The target was primosomal replication protein N from Gammaproteobacteria.

Target sequence: MNRLHLTGTLGKVPKLETSPSGIEHLQLVIEHRSMQPEAGMNRQSYVRIQVVLSGEGLQHWLEKLTVGCEVLAEGFLHRHEDSNGSPRLVLHAQHLELI

Starting nanobody, numbered sequentially along the chain: QVQLVESGGGSVQPGESLRLSCQASGRLSDFAILAWYRQAPGKQRELVARIFDFGSEEYGDSAWGRFTISRDNTRNTVYLQMTSLNVEDTAVYYCNGRIRRGGRIVELEDYWGRGTQVTVSS

A model of the two together, with the target as the first chain:
């Protein structure tokens, strides 16, 4: 099983990139803060993660996805490498909701 | 039209408990998110608790550890169980429901109740 639900706010202006095949890739950064019970104690959880949503017809939604808006992303984690070869986790969103 | 009606507000003393109810006119299962918000005089409305249709719950800082959100789909009712109440919890409490509209980037349509007053005083 590789399924994640994450709520948070957009930390950066979204970017839309289109591959040569015509597939659009909407790139987001989600910032999340919560209190989580762990081992009988309360832990502050802070997450900042890159999120990508891929598909068609995404351009019209860019105006609604502003910095600070709250979203729910649902998808799976995948490991990417940056330009230096360093690994990072990216959330591949299958659904995105403005909440 | 979707309607949300709160009940169970009232006056209590510090340290007491109170349970709020919110009845929906439609099916509760149609909501992606059900939530309680509150607004004290002179303050902005703030999230108290919310529950997602996939079952996860989130709580505002002031409610964490003291309040519990739950739902009963057969009664079309969402609840807020409040314990260890203090004077800072005095506010109008609002039921909120959000319904999905759209495809993969989903906009949520908001529905609000009229609110129920909770007063905590010695």
């Amino acid at each position: 099983m590789n399924r994640l639900h994450l709520t948070g706010t957009l930390g950066k202006v979204p970017k839309l990139e289109t591959s040569p095949s015509g597939i659009e890739h909407l790139q987001l950064v989600i910032e999340h803060r919560s209190m989580q019970p762990e081992a009988g104690m309360n832990r502050q959880s802070y997450v900042r993660i890159q999120v990508v949503l891929s598909g068609e017809g995404l351009q019209h939604w860019l105006e609604k996805l502003t910095v600070g808006c709250e979203v729910l992303a649902e998808g799976f984690l995948h490991r990417h490498e940056d330009s230096n070869g360093s690994p990072r986790l990216v959330l591949h969103a299958q659904h995105l909701e403005l909440i | 039209q979707v309607q949300l009606v709160e009940s169970g507000g009232g006056s209590v003393q510090p340290g007491e408990s109170l349970r709020l109810s919110c009845q929906a006119s439609g099916r509760l299962s149609d909501f992606a998110i059900l939530a309680w918000y509150r607004q004290a005089p002179g303050k902005q409305r703030e999230l108290v608790a919310r529950i997602f249709d996939f079952g996860s719950e989130e709580y505002g800082d002031s409610a964490w550890g003291r309040f519990t959100i739950s739902r009963d789909n057969t009664r079309n009712t969402v609840y807020l169980q409040m314990t260890s109440l203090n004077v800072e919890d005095t506010a109008v409490y609002y039921c909120n429901g959000r319904i999905r509209r759209g495809g993969r980037i989903v906009e949520l349509e908001d529905y609000w109740g009229r609110g129920t007053q909770v007063t905590v005083s010695s």

All structures and effects on binding were computed, and none was tested by experiment.

## Candidate 1

The short version for Arg98 to Pro with Glu107 to Asp, both in CDR3: likely much worse binding than the starting baseline. Arg98 had grazed target Ile99, while Glu107 had rested against target Trp61 and Lys64, forming a salt bridge with the lysine. The variant could not be placed reliably. Proline restricts the backbone and aspartate shortens the acid's reach, so either may have contributed.

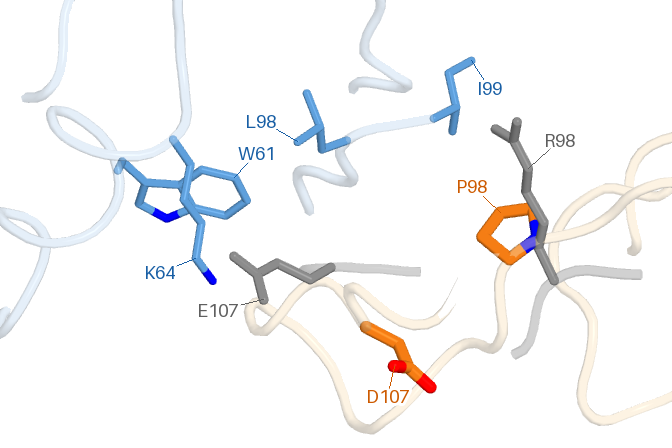
Binder Arg98 to Pro and Glu107 to Asp, with old side chains gray, new ones orange, and target Trp61, Lys64, Leu98 and Ile99 blue. The close-ups each come from a single predicted structure, whose polar contacts are dashed; a bond that most other predictions lack is treated as absent in the text.

## Candidate 2

Binding was evaluated for Phe54 to Thr in CDR2 with Val106 to Trp in CDR3, which hurt predicted binding. Phe54 had covered target His5 and Leu72. Val106 had lain against target Glu97, its backbone hydrogen-bonded to target Leu96 and Leu98. No dependable pose emerged, perhaps because threonine covered too little or tryptophan crowded the paired backbones.

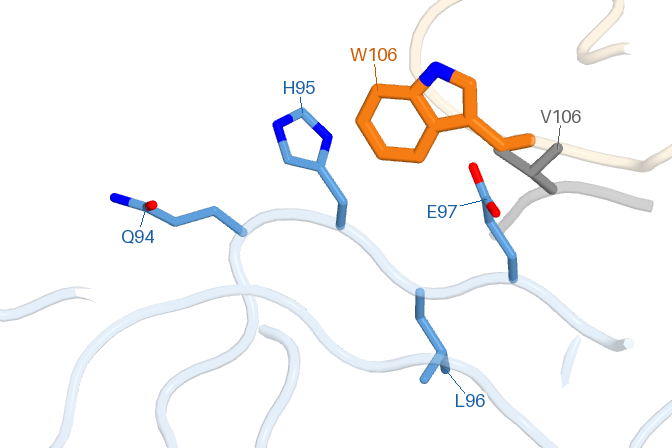
Binder Val106 to Trp beside target Gln94, His95, Leu96 and Glu97.

## Candidate 3

Arg104 to Asn with Leu108 to Ala, in CDR3, was likely a wash. Asn104 traded arginine's hydrogen bond to the target Ser54 backbone for contact with target Leu53, keeping the backbone bond to target Leu96. Position 108 shifted from target Ile99 to Glu97. Binder Arg98 settled against target Ile99, while binder Arg100 lost packing against target Glu97. These exchanges apparently balanced, and the baseline stayed.

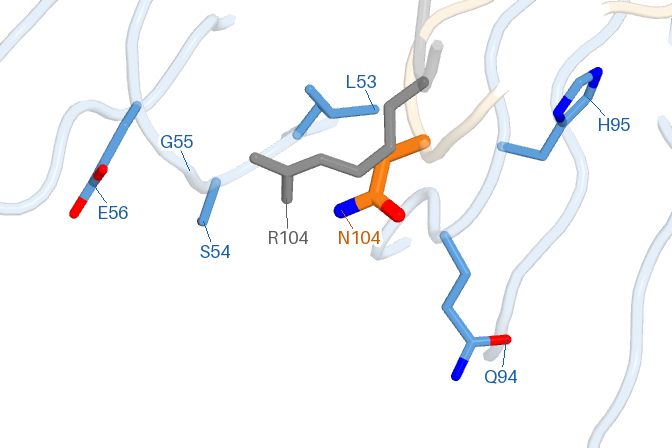
Binder Arg104 to Asn near target Leu53, Ser54 and Gln94.

## Candidate 4

With Arg104 to Leu and Leu108 to Met in the binder, predicted affinity rose. Leu104 gave up the bond to target Ser54, met target Leu53 and retained the backbone bond to target Leu96. Met108 contacted target Glu97 instead of Ile99. These partners matched the previous candidate's, so larger nonpolar side chains may simply have filled the space better. This became the baseline.

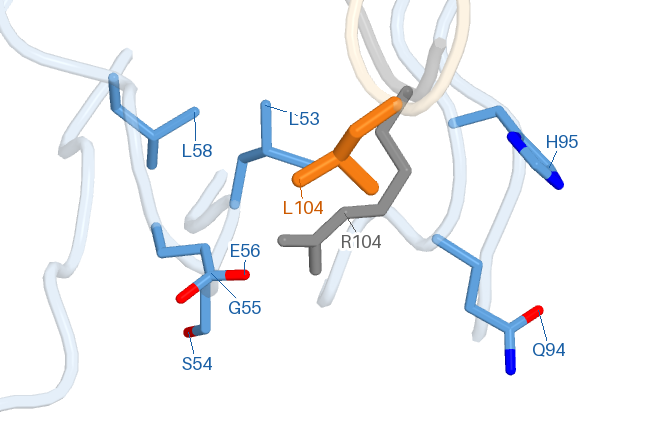
Binder Arg104 to Leu near target Leu53, Ser54, Leu58 and Gln94.

## Candidate 5

After Arg50 to Gln and Glu58 to Asn in CDR2, predicted affinity was far lower. Arg50 had formed a salt bridge with target Glu70, and Glu58 had hydrogen-bonded to target Thr7. The variant's position was uncertain. Neutral glutamine cannot form a salt bridge, and the shorter asparagine may have missed the threonine.

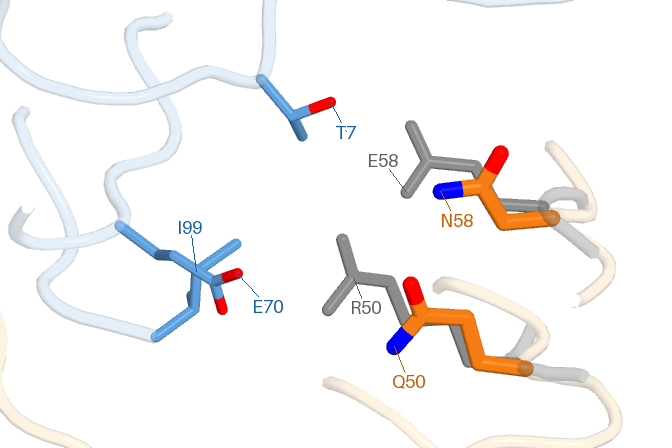
Binder Arg50 to Gln and Glu58 to Asn beside target Thr7, Glu70 and Ile99.

## Candidate 6

The Phe52 to Tyr variant, altered in CDR2, was predicted to bind far more weakly than the baseline. Phe52 had nestled against target Thr7 and Leu72, whereas the tyrosine variant found no convincing pose. Only a hydroxyl had been added, suggesting that this site lacked room or a polar partner for it.

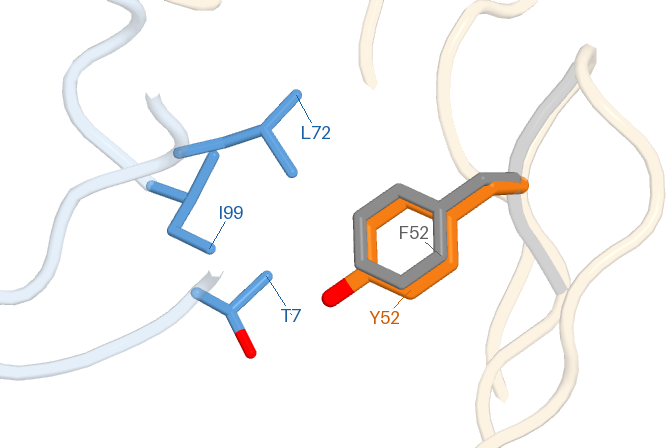
Binder Phe52 to Tyr beside target Thr7, Leu72 and Ile99.

## Candidate 7

The short version for Phe54 to Gly with Arg98 to Tyr: likely much worse binding. Glycine removed the ring that had covered target His5 and Leu72, and tyrosine put a rigid ring where arginine had brushed target Ile99. No trustworthy complex resulted. As with threonine, losing Phe54 was a plausible but unisolated cause.

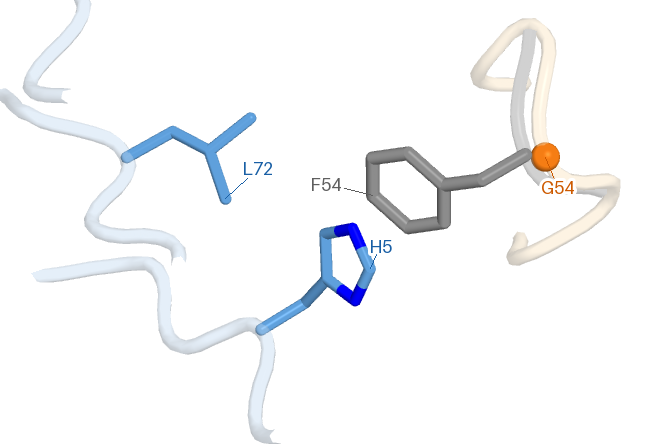
Binder Phe54 to Gly, overlaid on the earlier pose, with target His5 and Leu72.

## Candidate 8

Binding was evaluated for Phe52 to Ser with Glu58 to Asp, which badly hurt predicted binding. Both original residues had touched target Thr7, and Phe52 had also met target Leu72. The variant could not be positioned with confidence. Serine offers little nonpolar surface, and aspartate may have been too short to keep Glu58's hydrogen bond.

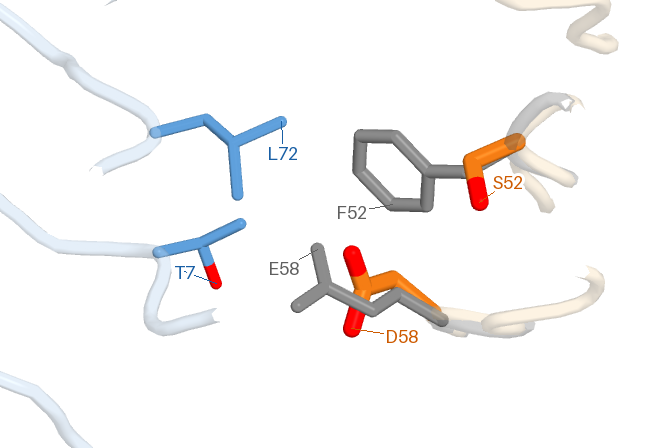
Binder Phe52 to Ser and Glu58 to Asp, overlaid on the earlier pose, with target Thr7 and Leu72.

## Candidate 9

Arg101 to Gly in CDR3 was likely a setback. The arginine had made no lasting target contact. Glycine just skimmed target His95, and binder Met108 gained contact with target Ile99. These contacts did not explain the decline, although added flexibility or the loss of positive charge might have.

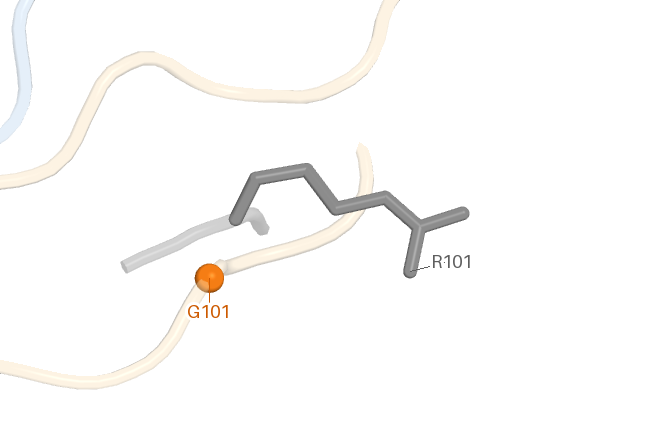
Binder Arg101 to Gly, with no target residue near enough to draw.

## Candidate 10

With Val106 to Ser in the binder, predicted affinity rose. Serine preserved the backbone pairing with target Leu96 and Leu98 and hydrogen-bonded to target Glu97, which valine had only leaned against. A small hydroxyl-bearing side chain probably suited this acidic neighbor better. The binder's Gly103 backbone also bonded to target His95, and its Leu104 reached target Leu58 and Gln94. This became the baseline.

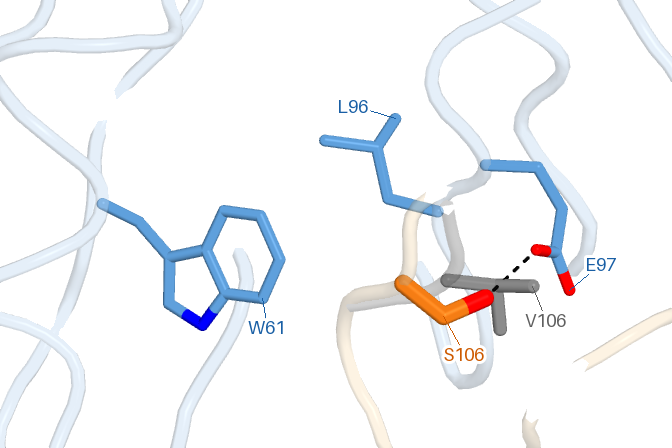
Binder Val106 to Ser beside target Trp61, Leu96 and Glu97.

## Candidate 11

After Ile105 to Leu and Glu107 to Arg, predicted affinity was higher. Leu105 occupied the same hydrophobic pocket as isoleucine, formed by target Leu53, Leu58, Trp61 and Leu96. Arg107 kept contact with target Leu98 but gave up target Trp61 and the Lys64 salt bridge. Binder Met108 gained a backbone bond to target Leu98, while binder Phe52 lost target Leu72 and binder Ser106 lost its bond to target Glu97. Longer backbone pairing may have outweighed the losses, and both substitutions entered the baseline.

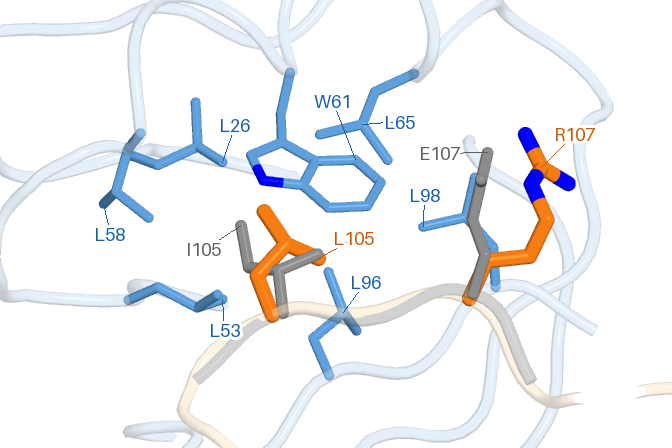
Binder Ile105 to Leu and Glu107 to Arg among target Leu53, Leu58, Trp61, Leu96 and Leu98.

## Candidate 12

The variant with Leu104 to Lys and Leu105 to Ile was predicted to bind on par with the baseline. Lys104 kept target Leu53 and the backbone bond to target Leu96, exchanging target Gln94 for a bond to the Ser54 backbone. Ile105 lost target Leu58, while binder Ser106 regained its bond to target Glu97. Polar gains perhaps offset lost packing, and neither substitution was kept.

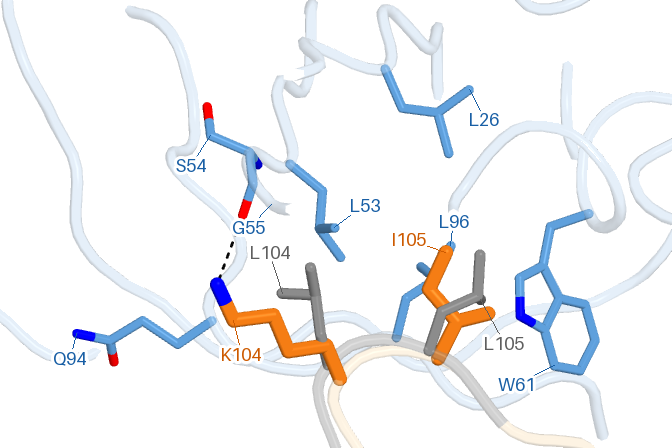
Binder Leu104 to Lys and Leu105 to Ile near target Leu53, Ser54, Trp61, Gln94 and Leu96.

## Candidate 13

The short version for Arg100 to Tyr with Arg107 to Phe, both in CDR3: likely much worse binding. Arg100 had formed a salt bridge with target Glu97, and Arg107 had lain along target Leu98. No reliable pose remained. Exchanging flexible, positive side chains for rings probably suited this acidic region poorly.

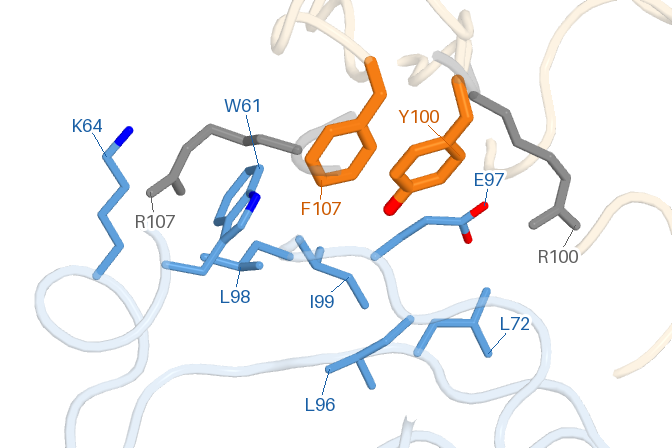
Binder Arg100 to Tyr and Arg107 to Phe, overlaid on the earlier pose, with target Trp61, Leu72, Glu97 and Leu98.

## Candidate 14

Binding was evaluated for Glu58 to Asp with Arg100 to Asn, which severely hurt predicted binding. The original residues had supplied a hydrogen bond to target Thr7 and a salt bridge to target Glu97, respectively. The variant's placement was unresolved. Both replacements were shorter and asparagine was uncharged, so either interaction could have been the costly loss.

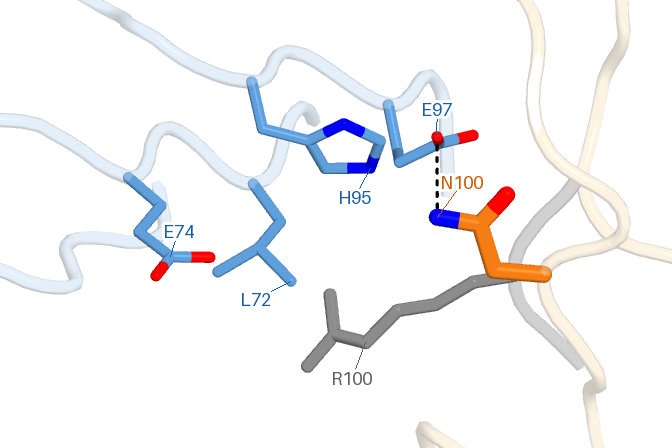
Binder Arg100 to Asn near target Leu72, Glu74, His95 and Glu97.

## Candidate 15

Glu58 to His with Leu105 to Tyr was likely a major setback. Glu58 had bonded to target Thr7, and Leu105 had filled the pocket beside target Trp61. No credible pose was found. Tyrosine may have been too large and polar for that pocket, though histidine could also have disrupted the threonine contact.

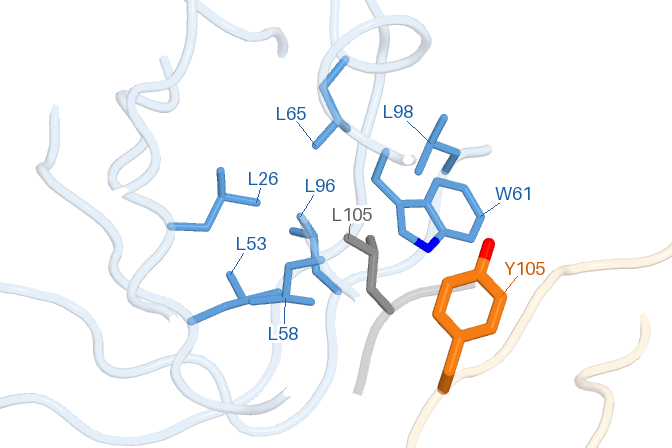
Binder Leu105 to Tyr, overlaid on the earlier pose, among target Leu53, Leu58, Trp61 and Leu96.

## Candidate 16

With Arg101 to Gly and Gly103 to Arg in CDR3, predicted affinity rose. The backbones of binder Gly101 and Gly102 now hydrogen-bonded to target Glu97, as did binder Ser106. Arg103 retained the backbone bond to target His95, and binder Arg100 moved its salt bridge from target Glu97 to Glu74. Gly101 alone had hurt predicted binding in an earlier baseline, so its value apparently depended on context. Relocating the arginine may have let the loop reshape while preserving its charge. This became the baseline.

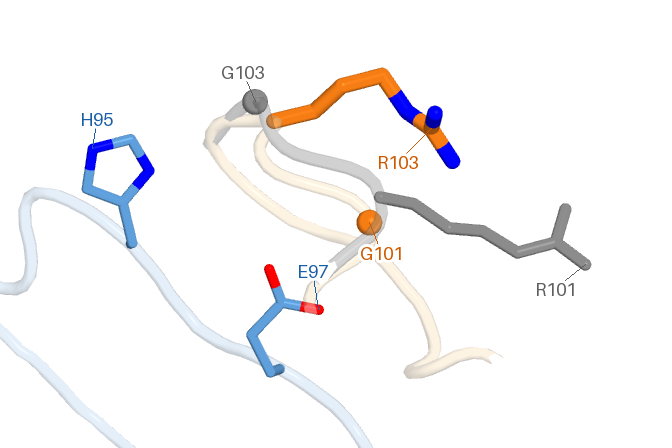
Binder Arg101 to Gly and Gly103 to Arg near target His95 and Glu97.

## Candidate 17

After Leu105 to Phe and Ser106 to Asp, predicted affinity was far lower. Phe105 touched the same pocket residues as leucine. Asp106 kept the backbone pairing but lost the bond to target Glu97. Binder Gly101 and Gly102 also released that glutamate, and binder Arg103 released target His95. Repulsion between the acids was a plausible cause, though phenylalanine's bulk could have contributed.

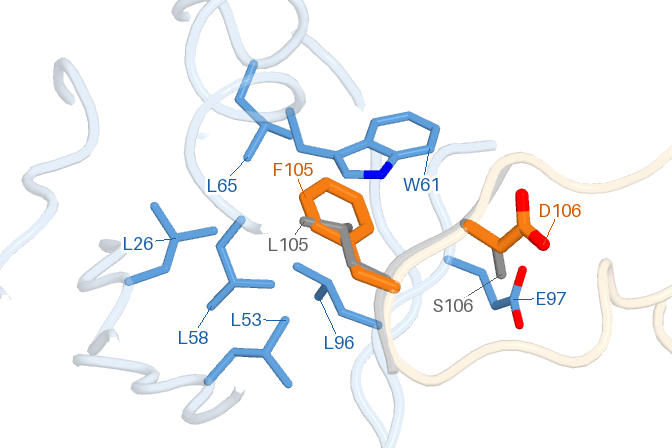
Binder Leu105 to Phe and Ser106 to Asp among target Leu53, Leu58, Trp61, Leu96 and Glu97.

## Candidate 18

The Gly102 to Met variant was predicted to bind more weakly than the baseline. Glycine's backbone had bonded to target Glu97, whereas methionine made no persistent target contact. The loop probably needed glycine's conformational freedom to present that bond.

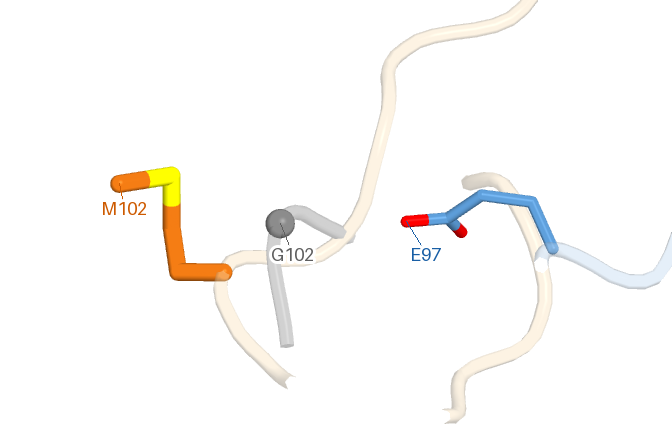
Binder Gly102 to Met beside target Glu97.

## The resulting design

Candidate 16 was the best overall, with a confidently modeled interface and far better predicted binding than the start. It carried Arg101 to Gly, Gly103 to Arg, Arg104 to Leu, Ile105 to Leu, Val106 to Ser, Glu107 to Arg and Leu108 to Met.

Final sequence: QVQLVESGGGSVQPGESLRLSCQASGRLSDFAILAWYRQAPGKQRELVARIFDFGSEEYGDSAWGRFTISRDNTRNTVYLQMTSLNVEDTAVYYCNGRIRGGRLLSRMEDYWGRGTQVTVSS

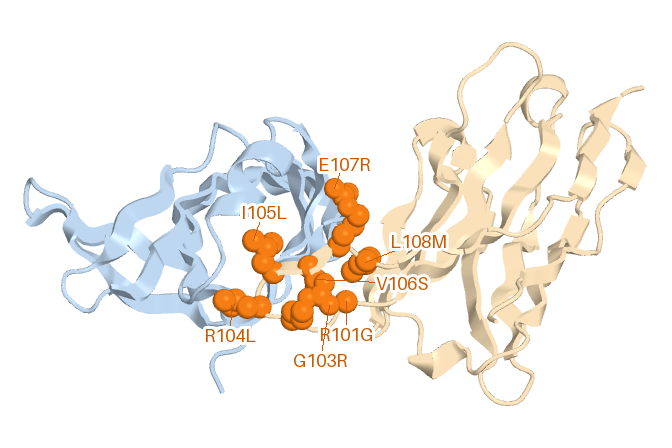
The whole final complex, with the target pale blue, the binder pale orange and side chains that differ from the start as orange spheres.

The predictions favored a CDR3 whose backbone at 104, 106 and 108 paired with target Leu96 and Leu98. Its preferred side chains were leucine or isoleucine at 105 in the target Trp61 pocket, and leucine at 104 with methionine at 108, although 104 also accepted polar residues. Target Glu97 was best met by binder Ser106 and glycines at 101 and 102, with Arg103 alongside and Arg100 reaching target Glu74. The salt bridge to target Lys64 appeared dispensable.

Elsewhere, the models favored retaining binder Arg50 against target Glu70, Phe52 against target Thr7, Phe54 over target His5 and Leu72, and Glu58, though only Phe52 was substituted alone. Binder Ile33 and Arg98 against target Ile99, and framework Trp64 against target Met35 and Asn42, completed the interface. The predictions argued against tyrosine at binder position 52 and methionine at 102 and, from paired substitutions only, against aromatic rings at 105, acid or bulk at 106, and loss of positive charge at 50 or 100.